# Mutations in a minibinder against a DUF559 domain-containing protein

The target is a bacterial DUF559 domain-containing protein.

Target sequence: MIIHYNNNLKHLSSQLRNDSTQSEIRLWKYLKSKQTGVRFIRQKPIGNYIVDFYCKELRLAIELDGLSHQYEETMKKDEEKEAYLNEMGIEVLRFEDKEVLGDIDNVMAVLLDYIERRVV

Starting binder: QPLTRAELFERILEEYVRMVVEEGKPKTKAMRILRKKYGFAAFEVYMAWQRNRGEPRRLAEKRKPGEIVEHLVAAAQ

Backbone model:
């Protein structure tokens, strides 16, 4: 029976989700209510993938990368997700969880500069 | 004298790798420095680096002169 194996995975998974959840919560405080000048949606489903934040106006996905080992932690899976998003005309901008949690001002400076200038 | 697009991309990439890998700077801090120095072209490098997951050994293994430039140019399109 794999119940004990499942319990160990639940604990590790819960710890990893908590760290990712904290960075998402923190960044959302700066994205919500169109504070950036454009509207973001959390946890947007696109095809078979879910992106952390999505702006339809800019066709921009924001992905937060952490120490958690979701199935996307392999390079192949990350490449497949981003290739799919790019085929749909969606650009991906990534930030590390630790920068969101520890250097939010730098994260926002980069993001706002990108939004203001647009990738053209 | 302006650099070619490929030469500019490679120079920004080299500085980004040095700051992030060798000096340990946070990626967004390195990006802000390069943005001031090279303008918006720095975002093309930042996004291409992120697309390749920024592994030092992967980039070092791909840093053949022509190969890296072609790869990064293709990724930017």
């Amino acid at each position: 029976m794999i119940i004990h194996y499942n319990n160990n995975l639940k604990h590790l998974s819960s710890q990893l989700r908590n760290d990712s959840t904290q960075s998402e919560i923190r960044l959302w405080k700066y994205l919500k209510s169109k504070q950036t000048g454009v509207r973001f949606i959390r946890q947007k489903p696109i095809g078979n993938y879910i992106v952390d934040f999505y702006c339809k106006e800019l066709r921009l996905a924001i992905e937060l990368d952490g120490l958690s080992h979701q199935y996307e932690e392999t390079m192949k899976k990350d490449e497949e997700k981003e290739a799919y998003l790019n085929e749909m005309g969606i650009e991906v901008l990534r930030f590390e969880d630790k920068e969101v949690l520890g250097d939010i001002d730098n994260v926002m400076a980069v993001l706002l500069d990108y939004i203001e200038r647009r990738v053209v | 004298q302006p650099l070619t697009r490929a030469e500019l991309f490679e120079r920004i990439l080299e500085e980004y790798v040095r700051m992030v890998v060798e000096e340990g700077k946070p990626k967004t801090k390195a990006m802000r420095i390069l943005r001031k120095k090279y303008g918006f072209a720095a975002f093309e490098v930042y996004m291409a680096w992120q697309r390749n997951r920024g592994e030092p050994r992967r980039l070092a293994e791909k840093r053949k002169p022509g190969e890296i430039v072609e790869h990064l140019v293709a990724a930017a399109q």

All structures and effects on binding are predictions from modelled interfaces, not measurements.

## Pro26 to Asn with Phe40 to Asp

This mutant changes the binder's Pro26 to Asn and Phe40 to Asp; predicted binding is greatly diminished. In the parent, the best design so far, loop residue Pro26 touches target Glu99, and Phe40 in helix 3 lies against target Tyr114 and Arg117. The mutant cannot be placed reliably. Trading a ring for a carboxylate may spoil packing, but either mutation could be responsible.

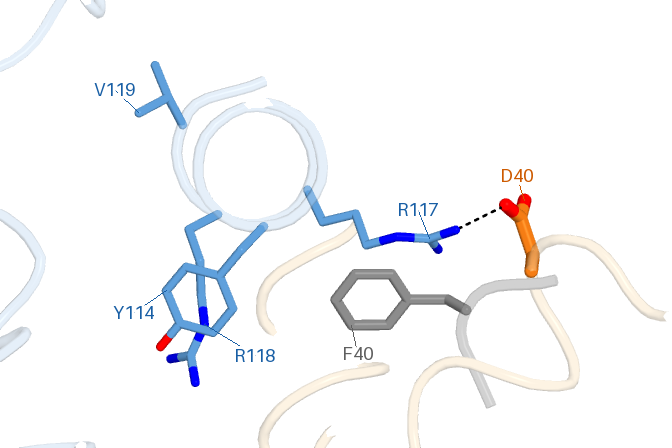
Phe40 to Asp, with the old side chain gray, the new one orange, and target Tyr114 and Arg117 blue. These views use one predicted model apiece and draw its polar contacts as dashes; the discussion ignores those that don't recur across predictions.

## Pro26 to Asn with Phe43 to Arg

Against the parent, Pro26 to Asn with Phe43 to Arg is predicted to make a much poorer binder. Phe43, in helix 3, rests on target Val110, Asp113 and Tyr114, whereas the mutant has no dependable pose. Arginine may suit this partly nonpolar patch badly, although Asn26 again confounds the comparison.

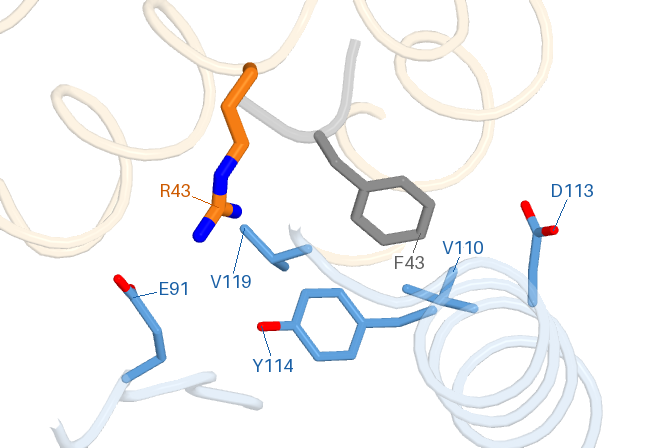
Phe43 to Arg, overlaid on the parent's pose, near target Val110, Asp113 and Tyr114.

## Lys27 to Tyr

The Lys27 to Tyr mutant is predicted to be affinity-preserving, and the parent stays. This helix 2 position loses its salt bridge to target Glu96 but still touches that residue and keeps a backbone hydrogen bond to target Glu99. The charge appears dispensable.

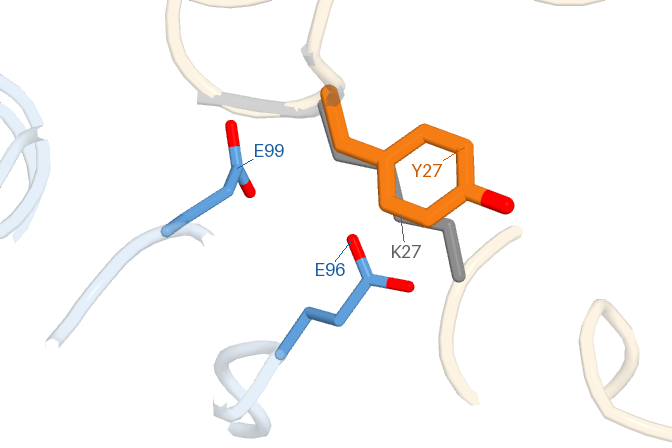
Lys27 to Tyr beside target Glu96 and Glu99.

## Thr28 to Ser

Changing Thr28 to Ser sharply reduces modelled binding. Thr28, in helix 2, nestles among target Phe95, Glu99, Asn106, Val107 and Val110, hydrogen bonding to Glu99 through both backbone and side chain. Serine retains the hydroxyl yet gives no well-defined complex, suggesting that threonine's methyl group supplies important packing.

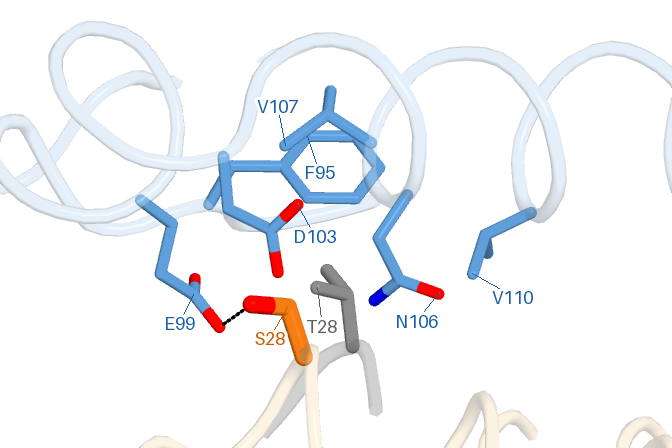
Thr28 to Ser among target Phe95, Glu99, Asn106, Val107 and Val110.

## Lys27 to Val

When Lys27 to Val is introduced, the predicted complex is far weaker. No reliable pose shows what becomes of the contacts with target Glu96 and Glu99. Since tyrosine is tolerated, lost charge is an unlikely cause; valine's β-branch may instead disturb the local backbone.

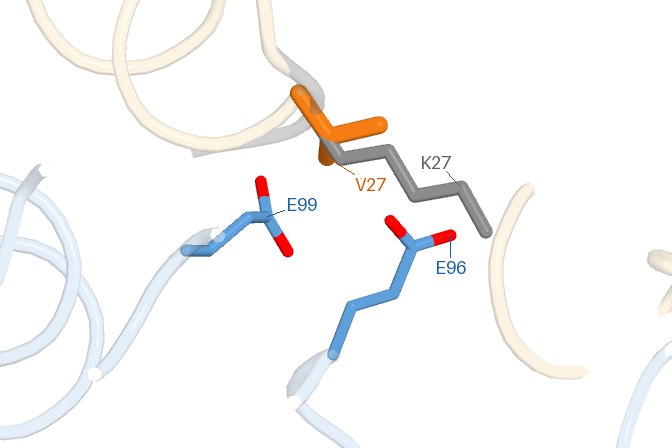
Lys27 to Val beside target Glu96 and Glu99.

## Phe43 to Leu

This mutant changes Phe43 to Leu; predicted binding is enhanced, and it becomes the parent. Leucine keeps the contact with target Tyr114, leaves Val110 and Asp113, and reaches Arg117. Binder Phe40 now also meets target Asp113 and Glu116, and binder Tyr46 meets target Val110. Meanwhile, binder Arg32 leaves Val110, and binder Arg51 loses its salt bridge to target Glu82. The smaller hydrophobe may let helix 3 settle more favorably.

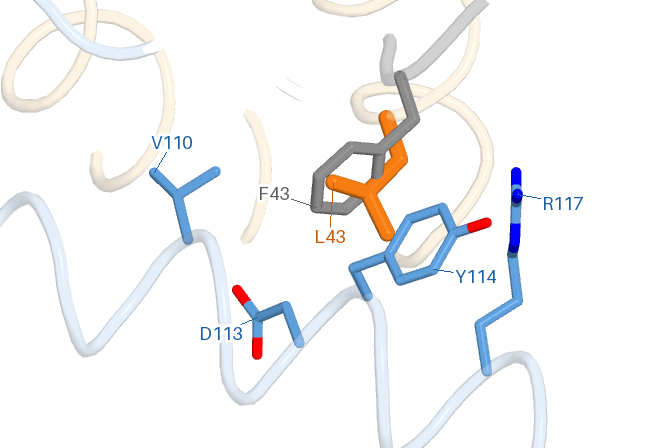
Phe43 to Leu near target Val110, Asp113, Tyr114 and Arg117.

## Lys27 to Pro with Thr28 to Ser

Lys27 to Pro with Thr28 to Ser is expected to leave the binder much poorer than the parent. There, Lys27 pairs with target Glu96 and Thr28 bonds to target Glu99; the mutant's placement is uncertain. Ser28 is already damaging alone, so proline's share cannot be judged.

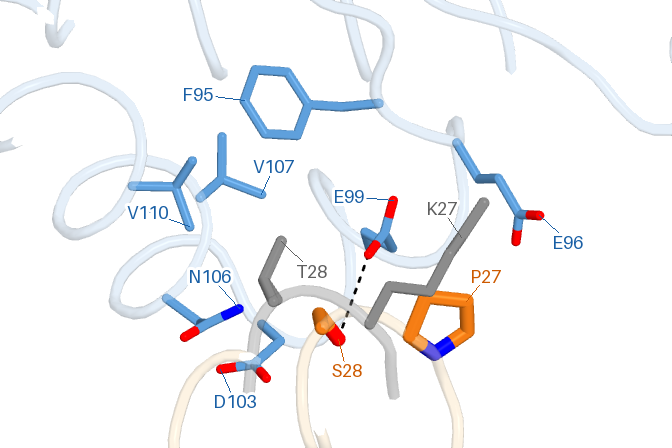
Lys27 to Pro and Thr28 to Ser near target Phe95, Glu96, Glu99 and Val107.

## Phe40 to His with Gly54 to Leu

The mutant combining Phe40 to His and Gly54 to Leu is computed to be strongly affinity-lowering. Phe40 covers target Asp113, Glu116 and Arg117, while loop residue Gly54 makes no lasting contact. The mutant has no trustworthy pose. A more polar ring may pack less well, or the loop may need glycine's flexibility.

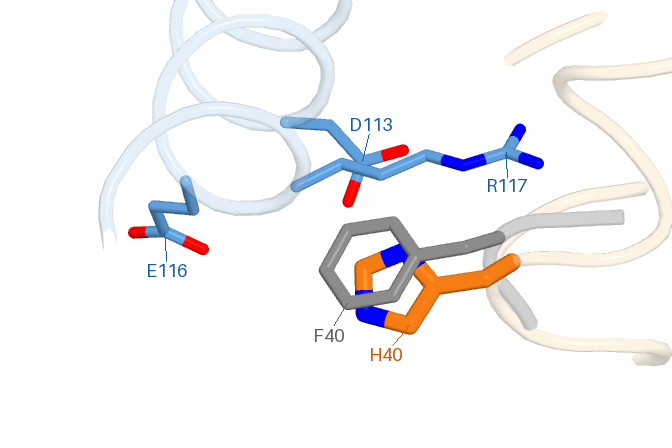
Phe40 to His beside target Asp113, Glu116 and Arg117.

## Met31 to Tyr with Leu43 to Phe

Together, Met31 to Tyr and Leu43 to Phe improve predicted binding, and both are carried forward. Tyr31, in helix 2, keeps methionine's contact with target Val110 and adds a hydrogen bond to target Asp113. Phe43 touches Asp113 as well as target Tyr114 and Arg117. Binder Arg57 gains target Met75, while binder Tyr46 loses target Leu93 and Arg94, and binder Arg35 no longer presses against Asp113.

This mutant differs from the starting binder only at position 31, so its advantage over that design belongs to tyrosine, plausibly through the added hydrogen bond.

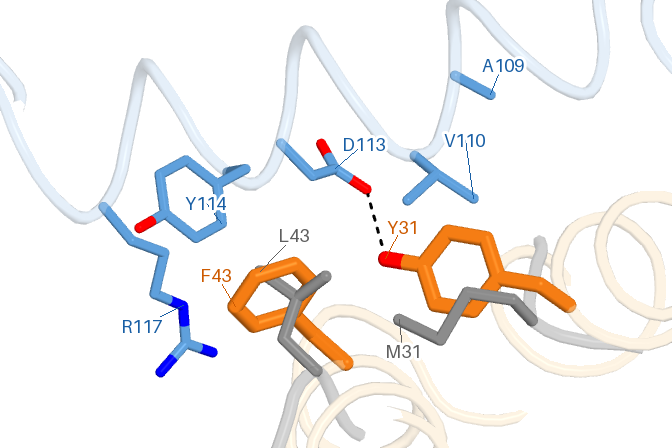
Met31 to Tyr and Leu43 to Phe near target Val110, Asp113, Tyr114 and Arg117.

## Arg32 to Ser

With Arg32 to Ser, the modelled complex is about as tight, and the parent is retained. Both side chains hydrogen bond from helix 2 to target Asn106, which may explain the tolerance. Binder Lys27 loses its salt bridge to target Glu96, and binder Arg57 leaves target Met75, at no evident cost.

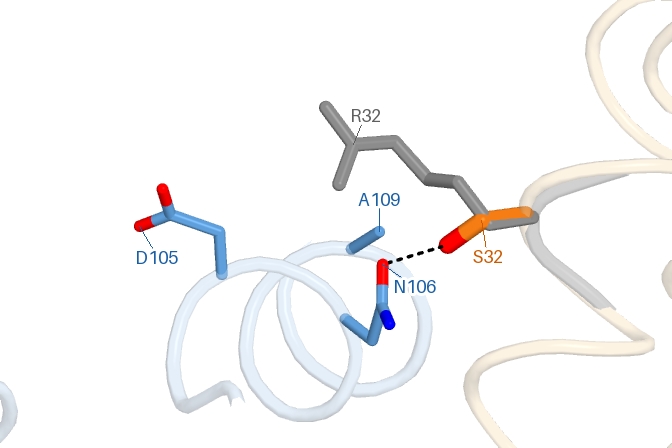
Arg32 to Ser beside target Asp105, Asn106 and Ala109.

## Tyr31 to Arg

This mutant changes Tyr31 to Arg; computed binding is severely diminished. Arginine could in principle pair with target Asp113, tyrosine's hydrogen-bond partner, but no convincing pose emerges. Methionine and tyrosine both offer nonpolar surface to target Val110, which a charged side chain probably covers less well.

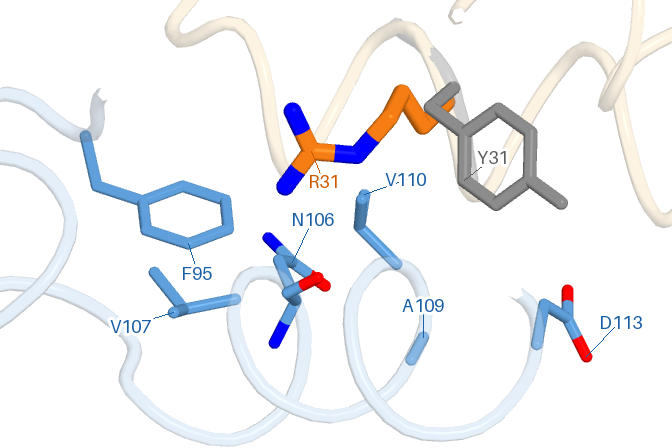
Tyr31 to Arg, overlaid on the parent's pose, near target Ala109, Val110 and Asp113.

## Phe43 to Asn

Against the parent, Phe43 to Asn is predicted to give a far poorer binder. Where the ring lies against target Asp113, Tyr114 and Arg117, asparagine only grazes Val110, Asp113 and Tyr114. Binder Tyr31 gains packing against target Ala109 and Asp113, but binder Lys27 loses its bonds to target Glu96 and Glu99. A short polar amide seems unable to fill this site.

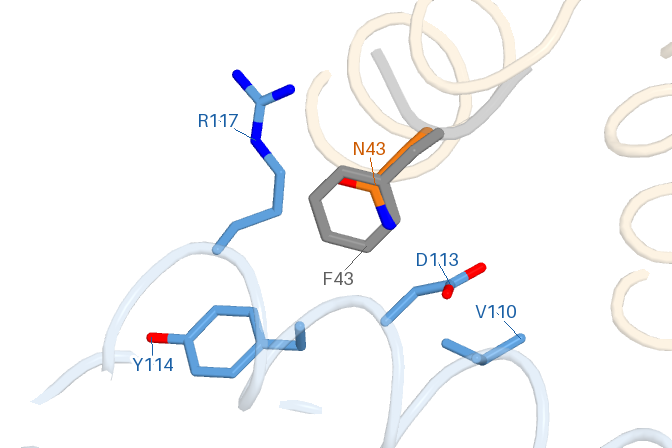
Phe43 to Asn near target Val110, Asp113, Tyr114 and Arg117.

## Thr28 to Asn with Tyr46 to Val

The mutant pairing Thr28 to Asn with Tyr46 to Val is predicted to lower affinity greatly. It alters both the threonine beside target Glu99 and a helix 3 ring touching target Val110, and its binding mode is unresolved. The serine result casts suspicion on position 28, but Val46 may contribute.

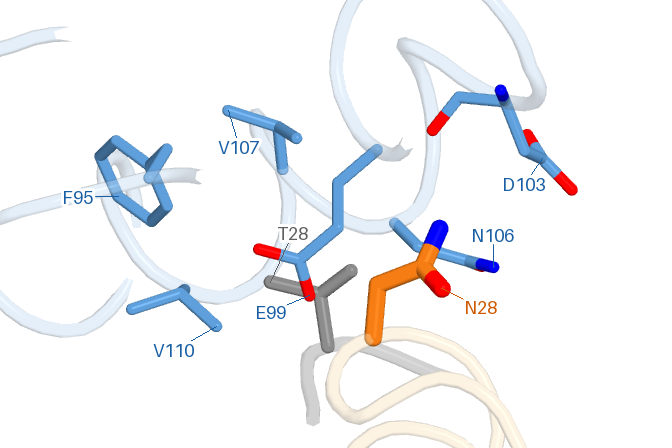
Thr28 to Asn, overlaid on the parent's pose, among target Phe95, Glu99, Asn106, Val107 and Val110.

## Phe43 to Leu in the Tyr31 background

Changing Phe43 to Leu improves modelled binding, giving a new parent. Leucine keeps target Asp113 and Arg117 but gives up Tyr114, and binder Arg35 regains its packing against Asp113. Leucine is thus preferred with either Met31 or Tyr31, perhaps because fit matters more here than bulk.

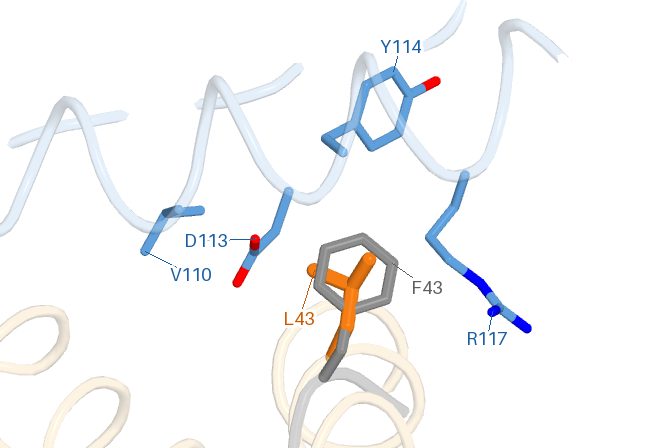
Phe43 to Leu beside target Val110, Asp113, Tyr114 and Arg117.

## Thr28 to Ile

When Thr28 to Ile is introduced, the computed complex is much weaker. Isoleucine retains most neighbors but loses target Phe95 and the hydrogen bonds to target Glu99. Binder Pro26 also leaves Glu99, and binder Lys27 exchanges its backbone bond to that residue for a salt bridge. Taken with serine, this suggests that the site needs both threonine's hydroxyl and its compact, branched shape.

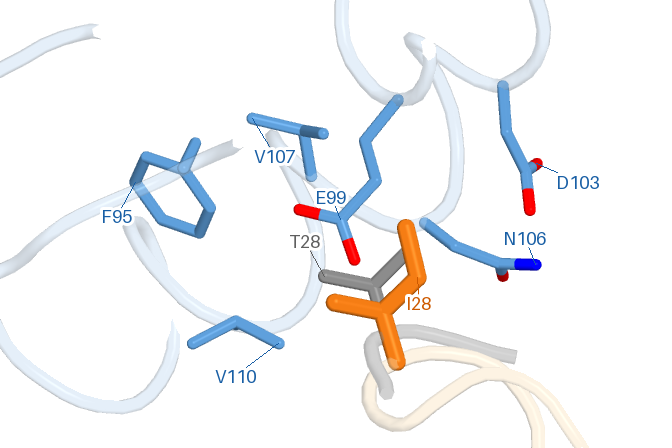
Thr28 to Ile among target Phe95, Glu99, Asn106, Val107 and Val110.

## Arg57 to Glu

This mutant changes Arg57 to Glu; predicted binding is enhanced, and the mutation is kept. In the current parent, Arg57 in helix 4 has no persistent target contact, and glutamate merely brushes target Met75. The contacts do not explain the gain.

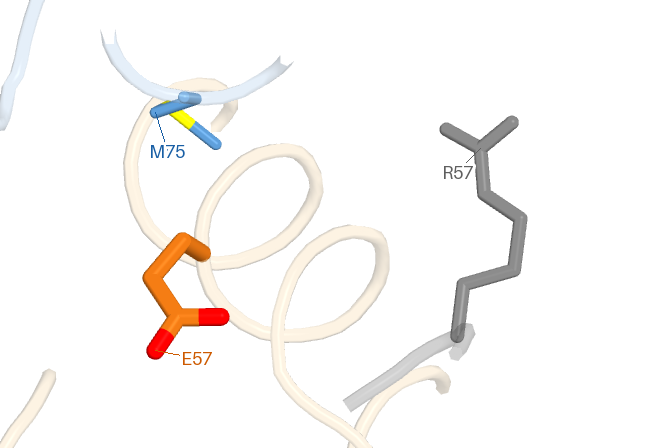
Arg57 to Glu near target Met75, with the parent overlaid on the mutant's pose.

## What the target wants from a binder

The best design combines Met31 to Tyr, Phe43 to Leu and Arg57 to Glu. Its interface is confidently modelled, and it is predicted to bind far better than the starting binder.

Final binder: QPLTRAELFERILEEYVRMVVEEGKPKTKAYRILRKKYGFAALEVYMAWQRNRGEPERLAEKRKPGEIVEHLVAAAQ

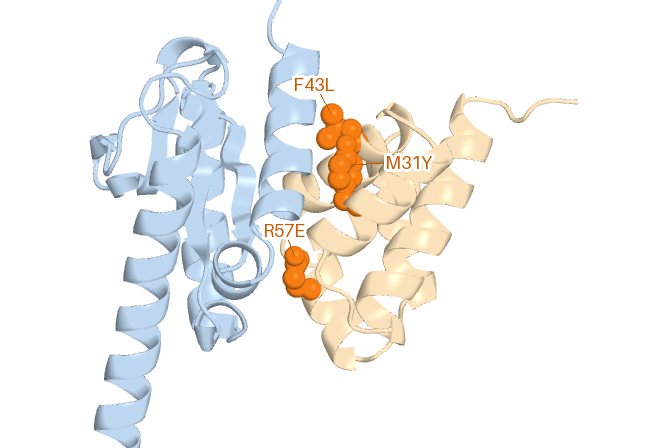
The final complex, with the target pale blue, the binder pale orange and the mutated side chains as orange spheres.

In binder helix 2, the predictions favor Thr28, bonded to target Glu99 and tucked against Phe95, Val107 and Val110, together with Tyr31 spanning target Val110 and Asp113. Binder positions 27 and 32 need no positive charge, as they accept tyrosine and serine, respectively, with their hydrogen bonds intact.

In helix 3, they favor a hydrophobe at position 43, leucine above phenylalanine, against target Asp113 and Arg117. Neighboring Phe40 seems worth keeping, though it is changed only in double mutants. At the periphery, binder Glu57 is preferred to arginine for reasons that remain unclear.

The predictions argue against serine or isoleucine at binder position 28, valine at 27, arginine at 31 and asparagine at 43. Overall, they favor closely fitted nonpolar surface along the target helix bearing Val110, with hydroxyl groups placed to meet target Glu99 and Asp113.